Design review of a nanobody against Rpo6

The nanobody covered a surface of Rpo6 where a helix, carrying both charged and hydrophobic side chains, lay beside an exposed strand edge and a neighbouring tyrosine. This target is a subunit of the DNA-directed RNA polymerase of a Candidatus Bathyarchaeota archaeon. All structures and binding effects here were computed rather than measured, and may be mistaken.

Target sequence: MVDEKELELVALRNSIEERVELLKKKLTKFEKARIIGLRALELSLGAPPLIPIDQEGGRMSTIEIAKREVEMKVLPLIIGRRMPDNTYAYVPLSELEIED

Starting nanobody, 123 residues: QVQLQESGGGLVQAGGSLRLSCTTSGFTFSIVAISWFRQAPGEEREFVGAINTRDGSTDYADSVKGRFTISRDNAKNTFYLQMNSLKTEDTAVYYCAADASPFRDSDIYYAYWGQGTQVTVSS

Predicted structure:
Amino acid sequence: MVDEKELELVALRNSIEERVELLKKKLTKFEKARIIGLRALELSLGAPPLIPIDQEGGRMSTIEIAKREVEMKVLPLIIGRRMPDNTYAYVPLSELEIED
Amino acid sequence: QVQLQESGGGLVQAGGSLRLSCTTSGFTFSIVAISWFRQAPGEEREFVGAINTRDGSTDYADSVKGRFTISRDNAKNTFYLQMNSLKTEDTAVYYCAADASPFRDSDIYYAYWGQGTQVTVSS
Repeated sequence: MVDEKELELVALRNSIEERVELLKKKLTKFEKARIIGLRALELSLGAPPLIPIDQEGGRMSTIEIAKREVEMKVLPLIIGRRMPDNTYAYVPLSELEIED
Repeated sequence: QVQLQESGGGLVQAGGSLRLSCTTSGFTFSIVAISWFRQAPGEEREFVGAINTRDGSTDYADSVKGRFTISRDNAKNTFYLQMNSLKTEDTAVYYCAADASPFRDSDIYYAYWGQGTQVTVSS
């Protein structure tokens, strides 16, 4: 009969390993929000959008434009992630899965 | 439009030297650091070195210390990677990246990066 504490430790270790692998494959919600915020600020300071903003662009906020730019992967960004062993992994935005 | 353009790559014999350039344009905000990365085929991206744009301090990976030097031109829109005593293991695509994030106190690094320039060191 497996000890309940031992089972919890195994589950925690497996969850950590899965999270590390997920971070290498997906843009996290926190990363997405920070990138959108940074880009929205750049747009407010006069940076030109990298997506088409036709006659409808006058109704889109800088945050909405930035979110679309991130989701379309048109920004030439590289993301450095601090790994559990205190090394860094550097991943282009273009190589990451991006969700809603 | 934010751009970083690397140039100066090419073929060079081992023991030789090469200088790469990174020209930045389209930034409406301050760049706080320029970093150089490299990637050989089948390898993960490797940090090479960085220069802080405020105080000019530099940091280098151990594999290149003493051989590579990062500098900037006085106009502040071009950065250089001087590579001396080149070895075949320095063969890679070299990228520059500009850190312009106002949120620098995060565990997460965000930078705009260029298209890269190929450096090939032959024996």

Residues are numbered sequentially along each chain, without an antibody scheme. At the start, the end of the binder's CDR3 loop and the adjoining framework ran along the target strand, with Y109, A111 and W113 making backbone hydrogen bonds to target G80, I78 and P76. Binder Y110 and Y112 reached toward the helix, while framework F37, R45 and F47 gathered around target Y90. Each round made one swap in the binder and was compared with the running best.

Round 1 tried Y110L in CDR3, where the tyrosine lay against target R34, I35 and I79. The result was a large predicted loss. The variant could not be placed reliably on the target, so there were no new contacts to interpret. In this sequence, leucine may have been unable to replace the ring's packing between helix and strand.

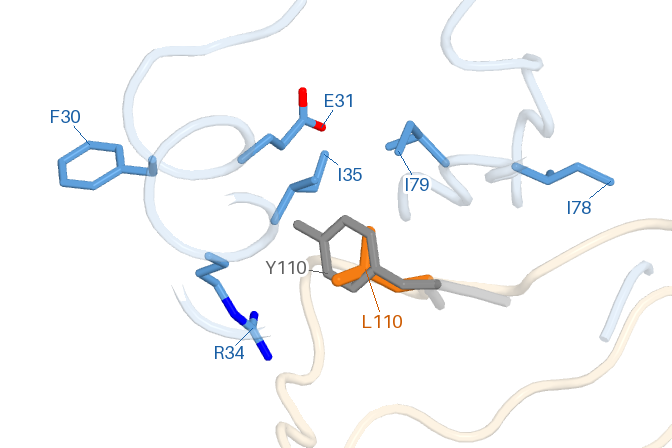
Y110L, with the old side chain in gray, the new one in orange and target residues including R34, I35 and I79 in blue. Dashes in these pictures mark polar contacts in a single prediction; only those that persist from model to model count as bonds in the text.

In round 2, A111E replaced the CDR3 alanine whose backbone bonded to target I78. This too brought a large predicted loss, and no dependable binding arrangement emerged. A charged carboxylate was probably costly beside the hydrophobic side chains of the target strand.

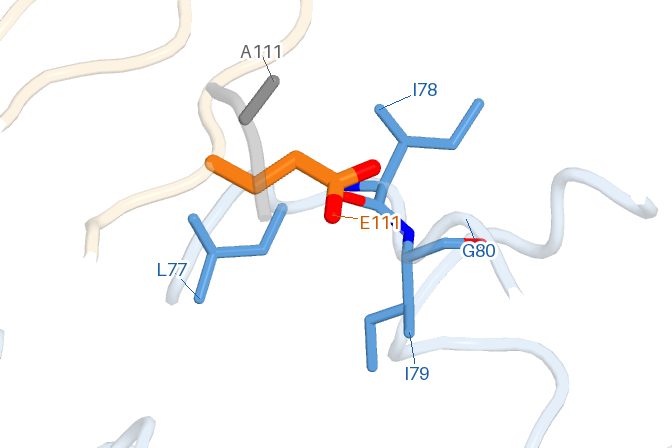
A111E laid onto the earlier design's pose, beside target L77, I78, I79 and G80.

Round 3 made Y109F, removing the hydroxyl from a CDR3 tyrosine that touched target G80 and Y90 and bonded to the G80 backbone. It gave a predicted gain and became the running best. Phenylalanine kept those interactions and also reached target Y88. The patch may prefer a wholly nonpolar side chain, which has no hydroxyl to strip of water.

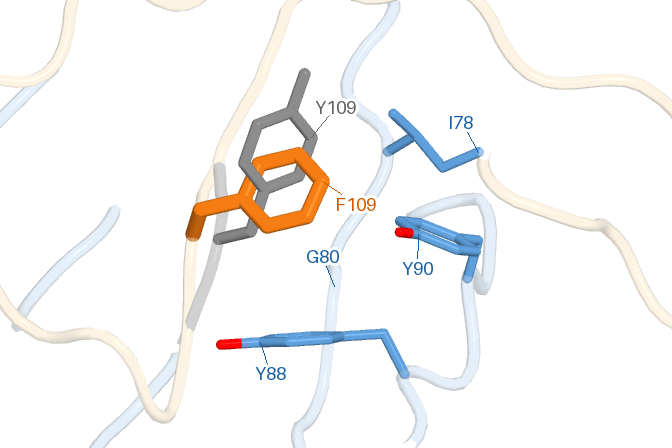
Y109F among target I78, G80, Y88 and Y90.

With F109 carried forward, round 4 tested P102V at a CDR3 proline resting on target L38. A large predicted loss followed. Valine found no lasting contact, and binder R45 lost its hydrogen bond to the backbone of target Y90. Proline's rigidity may have held the loop in a shape that seated the rest of the nanobody.

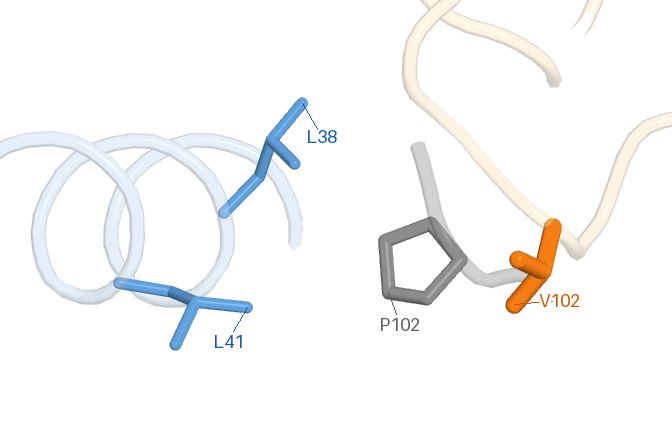
P102V beside target L38 and L41.

Round 5 introduced D105V at a CDR3 aspartate that only grazed target R34. The swap produced a predicted loss, although valine settled against R34 and binder Y110 picked up target L38. The extra packing apparently did not make up for removing a negative charge near the arginine.

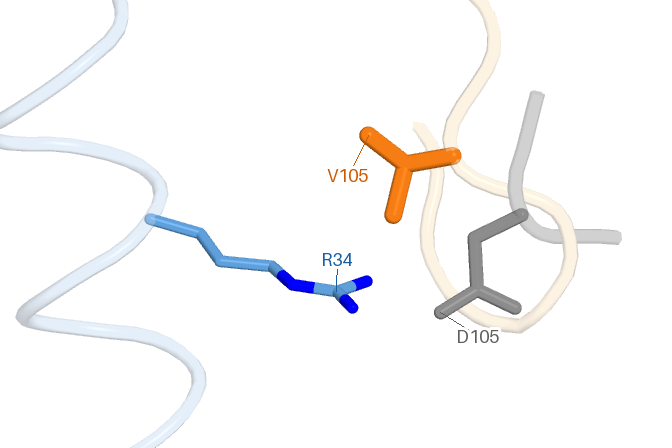
D105V next to target R34.

In round 6, Y110W enlarged the CDR3 ring that touched target R34, I35 and I79. The predicted loss was large. Tryptophan kept R34 and I35 but traded I79 on the strand for L38 on the helix, suggesting that the bulkier ring fitted poorly between the two.

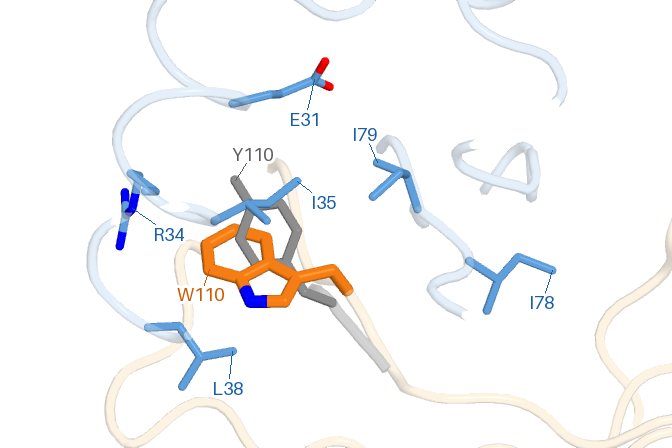
Y110W with target R34, I35, L38 and I79.

Round 7 tried D107Y at a CDR3 aspartate that held target R82 through both a salt bridge and a backbone hydrogen bond. It came out as a large predicted loss, with the binder's placement uncertain. Losing the charge pair was a plausible cause, as was the difficulty of fitting a ring there.

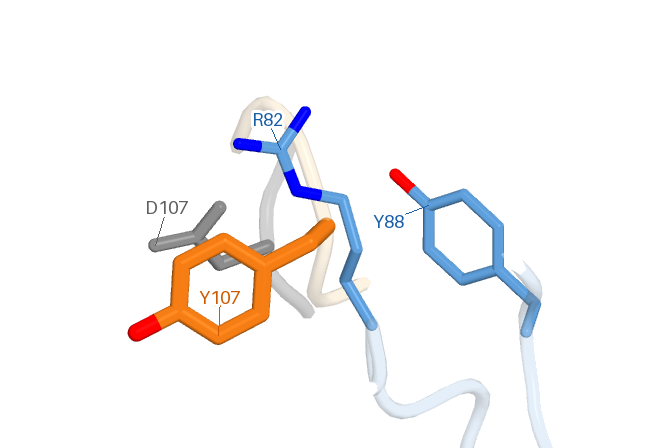
D107Y overlaid on the earlier design's pose, near target R82 and Y88.

Round 8 made Y110R, putting a positive charge where the CDR3 tyrosine met target R34, I35 and I79. Predicted binding suffered a large loss. Arginine formed a salt bridge with target E42 and touched L77, but the binder shifted, and its R45 and D107 lost their hydrogen bonds to the backbones of target Y90 and R82. The new charge pair seemed to come at the expense of the wider fit.

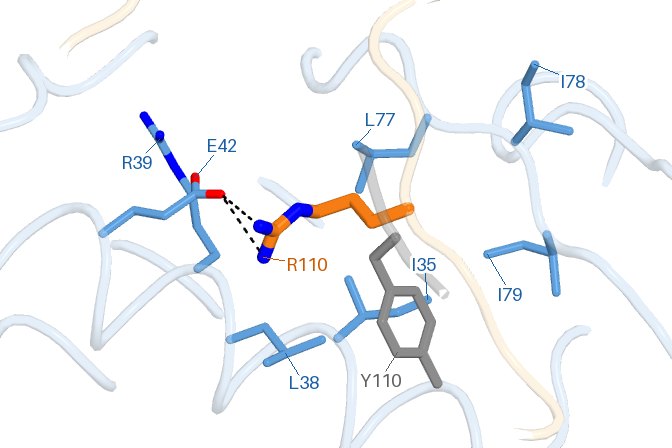
Y110R among target I35, L38, E42, L77 and I79.

Round 9 moved to CDR1 with F29K, where the phenylalanine leaned on target E42 and A47. This was a large predicted loss. Lysine made no salt bridge with E42 and merely brushed target L45. The spot probably suited a broad nonpolar ring better than a flexible charged chain, despite the nearby acid.

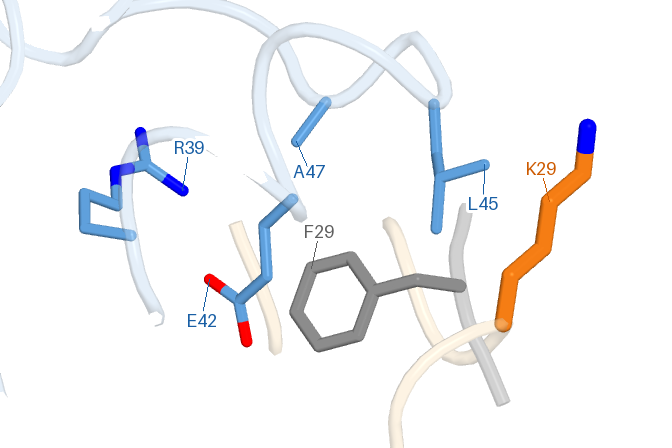
F29K near target R39, E42, L45 and A47.

In round 10, A97I enlarged an alanine at the base of CDR3 that had only marginal contact with target I78. The outcome was a large predicted loss, and the complex could not be modelled with confidence. The branched side chain may have crowded the loop's base or the target strand.

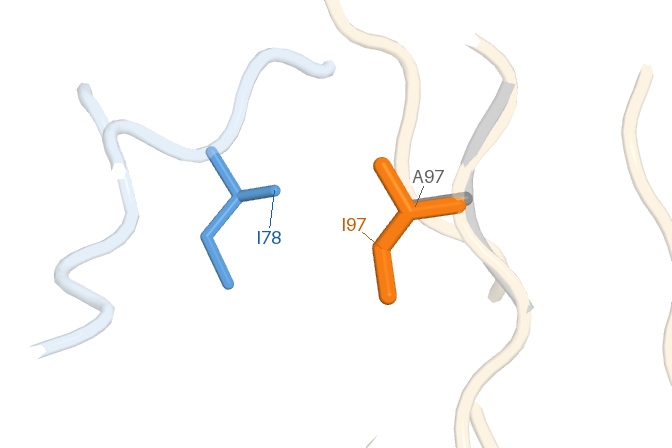
A97I laid onto the earlier design's pose, with target I78.

Round 11 applied Y110L to the design carrying F109, in which the CDR3 tyrosine still touched target R34, I35 and I79. This time it gave a predicted gain and became the running best. Leucine sat against target I35 and L77. In CDR1, T28 gained contact with target E42 and L45, and F29 with target L38, while binder D107 lost its backbone bond to target R82. The smaller hydrophobic side chain may have let CDR1 settle onto the helix. Only Y109F separated this variant from that of round 1, so the effect of leucine depended on its neighbour, though the contacts did not reveal why.

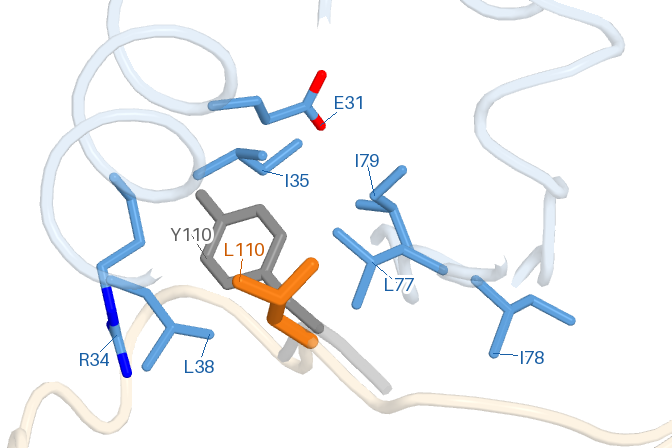
Y110L with target R34, I35, L38, L77 and I79.

With F109 and L110 in place, round 12 tested F103L at a CDR3 ring spanning target R34, G37, L38 and L41. A large predicted loss resulted, with no trustworthy placement of the binder. Glycine leaves a shallow hollow on a helix, which a flat ring probably covered better than leucine could.

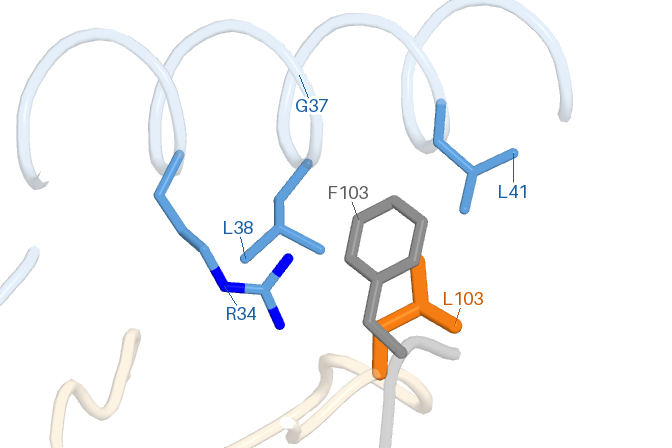
F103L beside target R34, G37, L38 and L41.

Round 13 made F109P, replacing the CDR3 phenylalanine that now touched target G80 and Y90 and bonded to the G80 backbone. Predicted binding was about unchanged, and F109 stayed. Proline touched target G80 and Y88 and kept the backbone bond, presumably through its carbonyl, since it has no amide hydrogen. Nonpolar character appeared to matter more here than aromaticity.

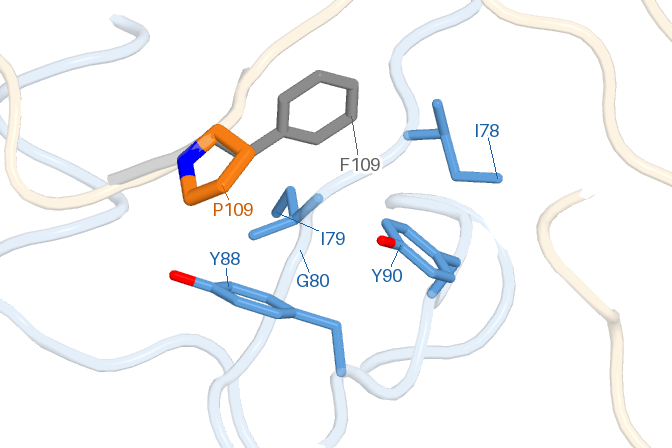
F109P among target I78, G80, Y88 and Y90.

In round 14, Y112F removed the hydroxyl from a CDR3 tyrosine that hydrogen-bonded to target E42 and lay against E42, P76 and L77. It caused a large predicted loss. The ring kept its packing, but the hydrogen bond disappeared, and binder Q1 and F103 lost touch with target L50 and G37, respectively. Unlike the hydroxyl at 109, this one had a clear partner and probably helped position the binder.

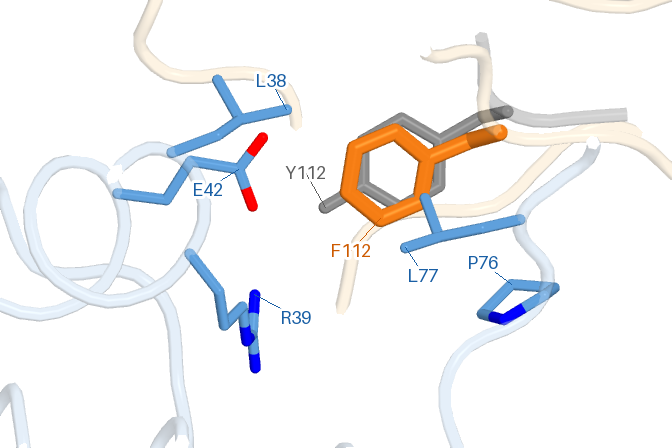
Y112F with target E42, P76 and L77.

Round 15 tried Y112D at the same tyrosine, between target E42, P76 and L77. The predicted loss was again large, and no convincing complex emerged. Aspartate lacked the ring's reach and would probably have been repelled by E42.

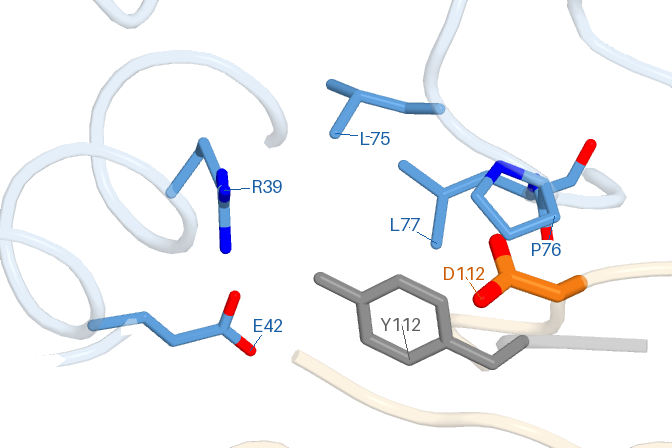
Y112D overlaid on the earlier design's pose, near target R39, E42, P76 and L77.

Round 16 offered those same target residues an aliphatic side chain with Y112L. It also ended in a large predicted loss, leaving the binding arrangement unresolved. Together, the swaps at 112 suggested that hydrophobic packing was insufficient without a hydroxyl held within reach of target E42.

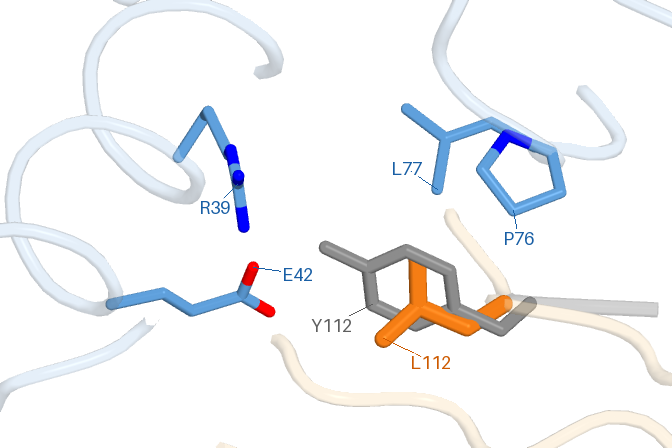
Y112L beside target R39, E42, P76 and L77.

In round 17, A111F added a ring to the CDR3 alanine that bonded to the backbone of target I78. The prediction stayed roughly level, so alanine was retained. Phenylalanine kept the bond and touched target I78 and Y90, while binder F109 lost Y90. Binder L110 exchanged target L77 for R34, and binder S101 reached target L38. These changes may have cancelled out, and the tolerance of a ring pointed to charge rather than size as the trouble with A111E.

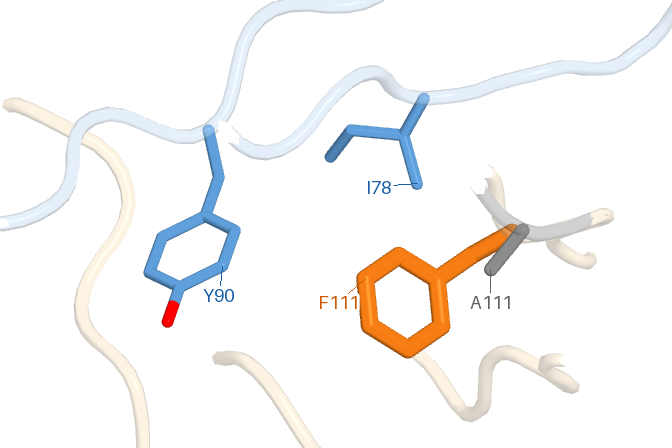
A111F with target I78 and Y90.

Round 18 tested T28Y at a CDR1 threonine in contact with target E42 and L45. There was no appreciable predicted gain or loss, and the running best stood. Tyrosine kept both contacts and extended to target A47, while binder Q1 left target L50, possibly an even trade at the rim of the interface.

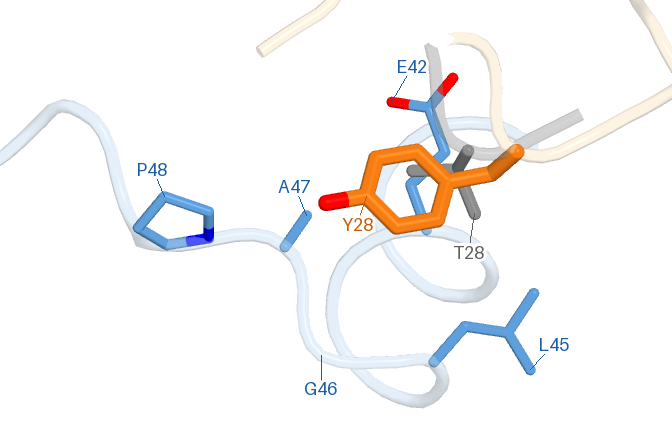
T28Y near target E42, L45, A47 and P48.

The best design overall came from round 11. It carried Y109F and Y110L, and showed a large predicted gain over the start with a confidently modelled interface.

Final sequence: QVQLQESGGGLVQAGGSLRLSCTTSGFTFSIVAISWFRQAPGEEREFVGAINTRDGSTDYADSVKGRFTISRDNAKNTFYLQMNSLKTEDTAVYYCAADASPFRDSDIFLAYWGQGTQVTVSS

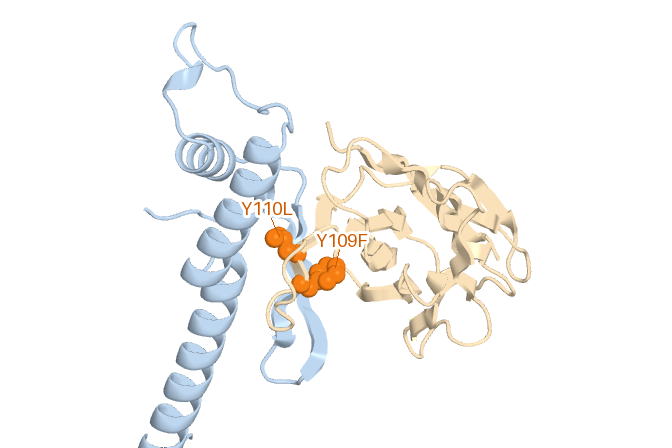
The whole final complex, with the target in pale blue, the binder in pale orange and the side chains changed by Y109F and Y110L as orange spheres.

The predictions favored a binder that paired with the target strand, through backbone bonds from positions 109, 111 and 113 to target G80, I78 and P76. Position 109 did best with a nonpolar residue, phenylalanine or proline. Position 110 favored leucine against target I35 and L77, with F109 beside it but not with Y109, and tryptophan and arginine both fared poorly there. Position 111 accepted alanine or phenylalanine but not glutamate. At 112, nothing tried could replace tyrosine, with its ring on target P76 and L77 and its hydroxyl bonded to target E42.

Along the helix, the predictions favored keeping the binder's aromatic F29 and F103 and its rigid P102, while position 28 took threonine or tyrosine. They also favored a small residue at 97 and aspartates at 105 and 107. Binder D105 paired with target R34 in the final complex, although the D107 bridge to target R82 was no longer evident. Framework F37, R45, F47 and W113 covered the area around target Y90 and P92 but were never varied. The changes to avoid were putting charge into nonpolar positions, removing the hydroxyl at 112 and trading the loop's acids for hydrophobic bulk, since added contact alone did not reliably bring a predicted gain.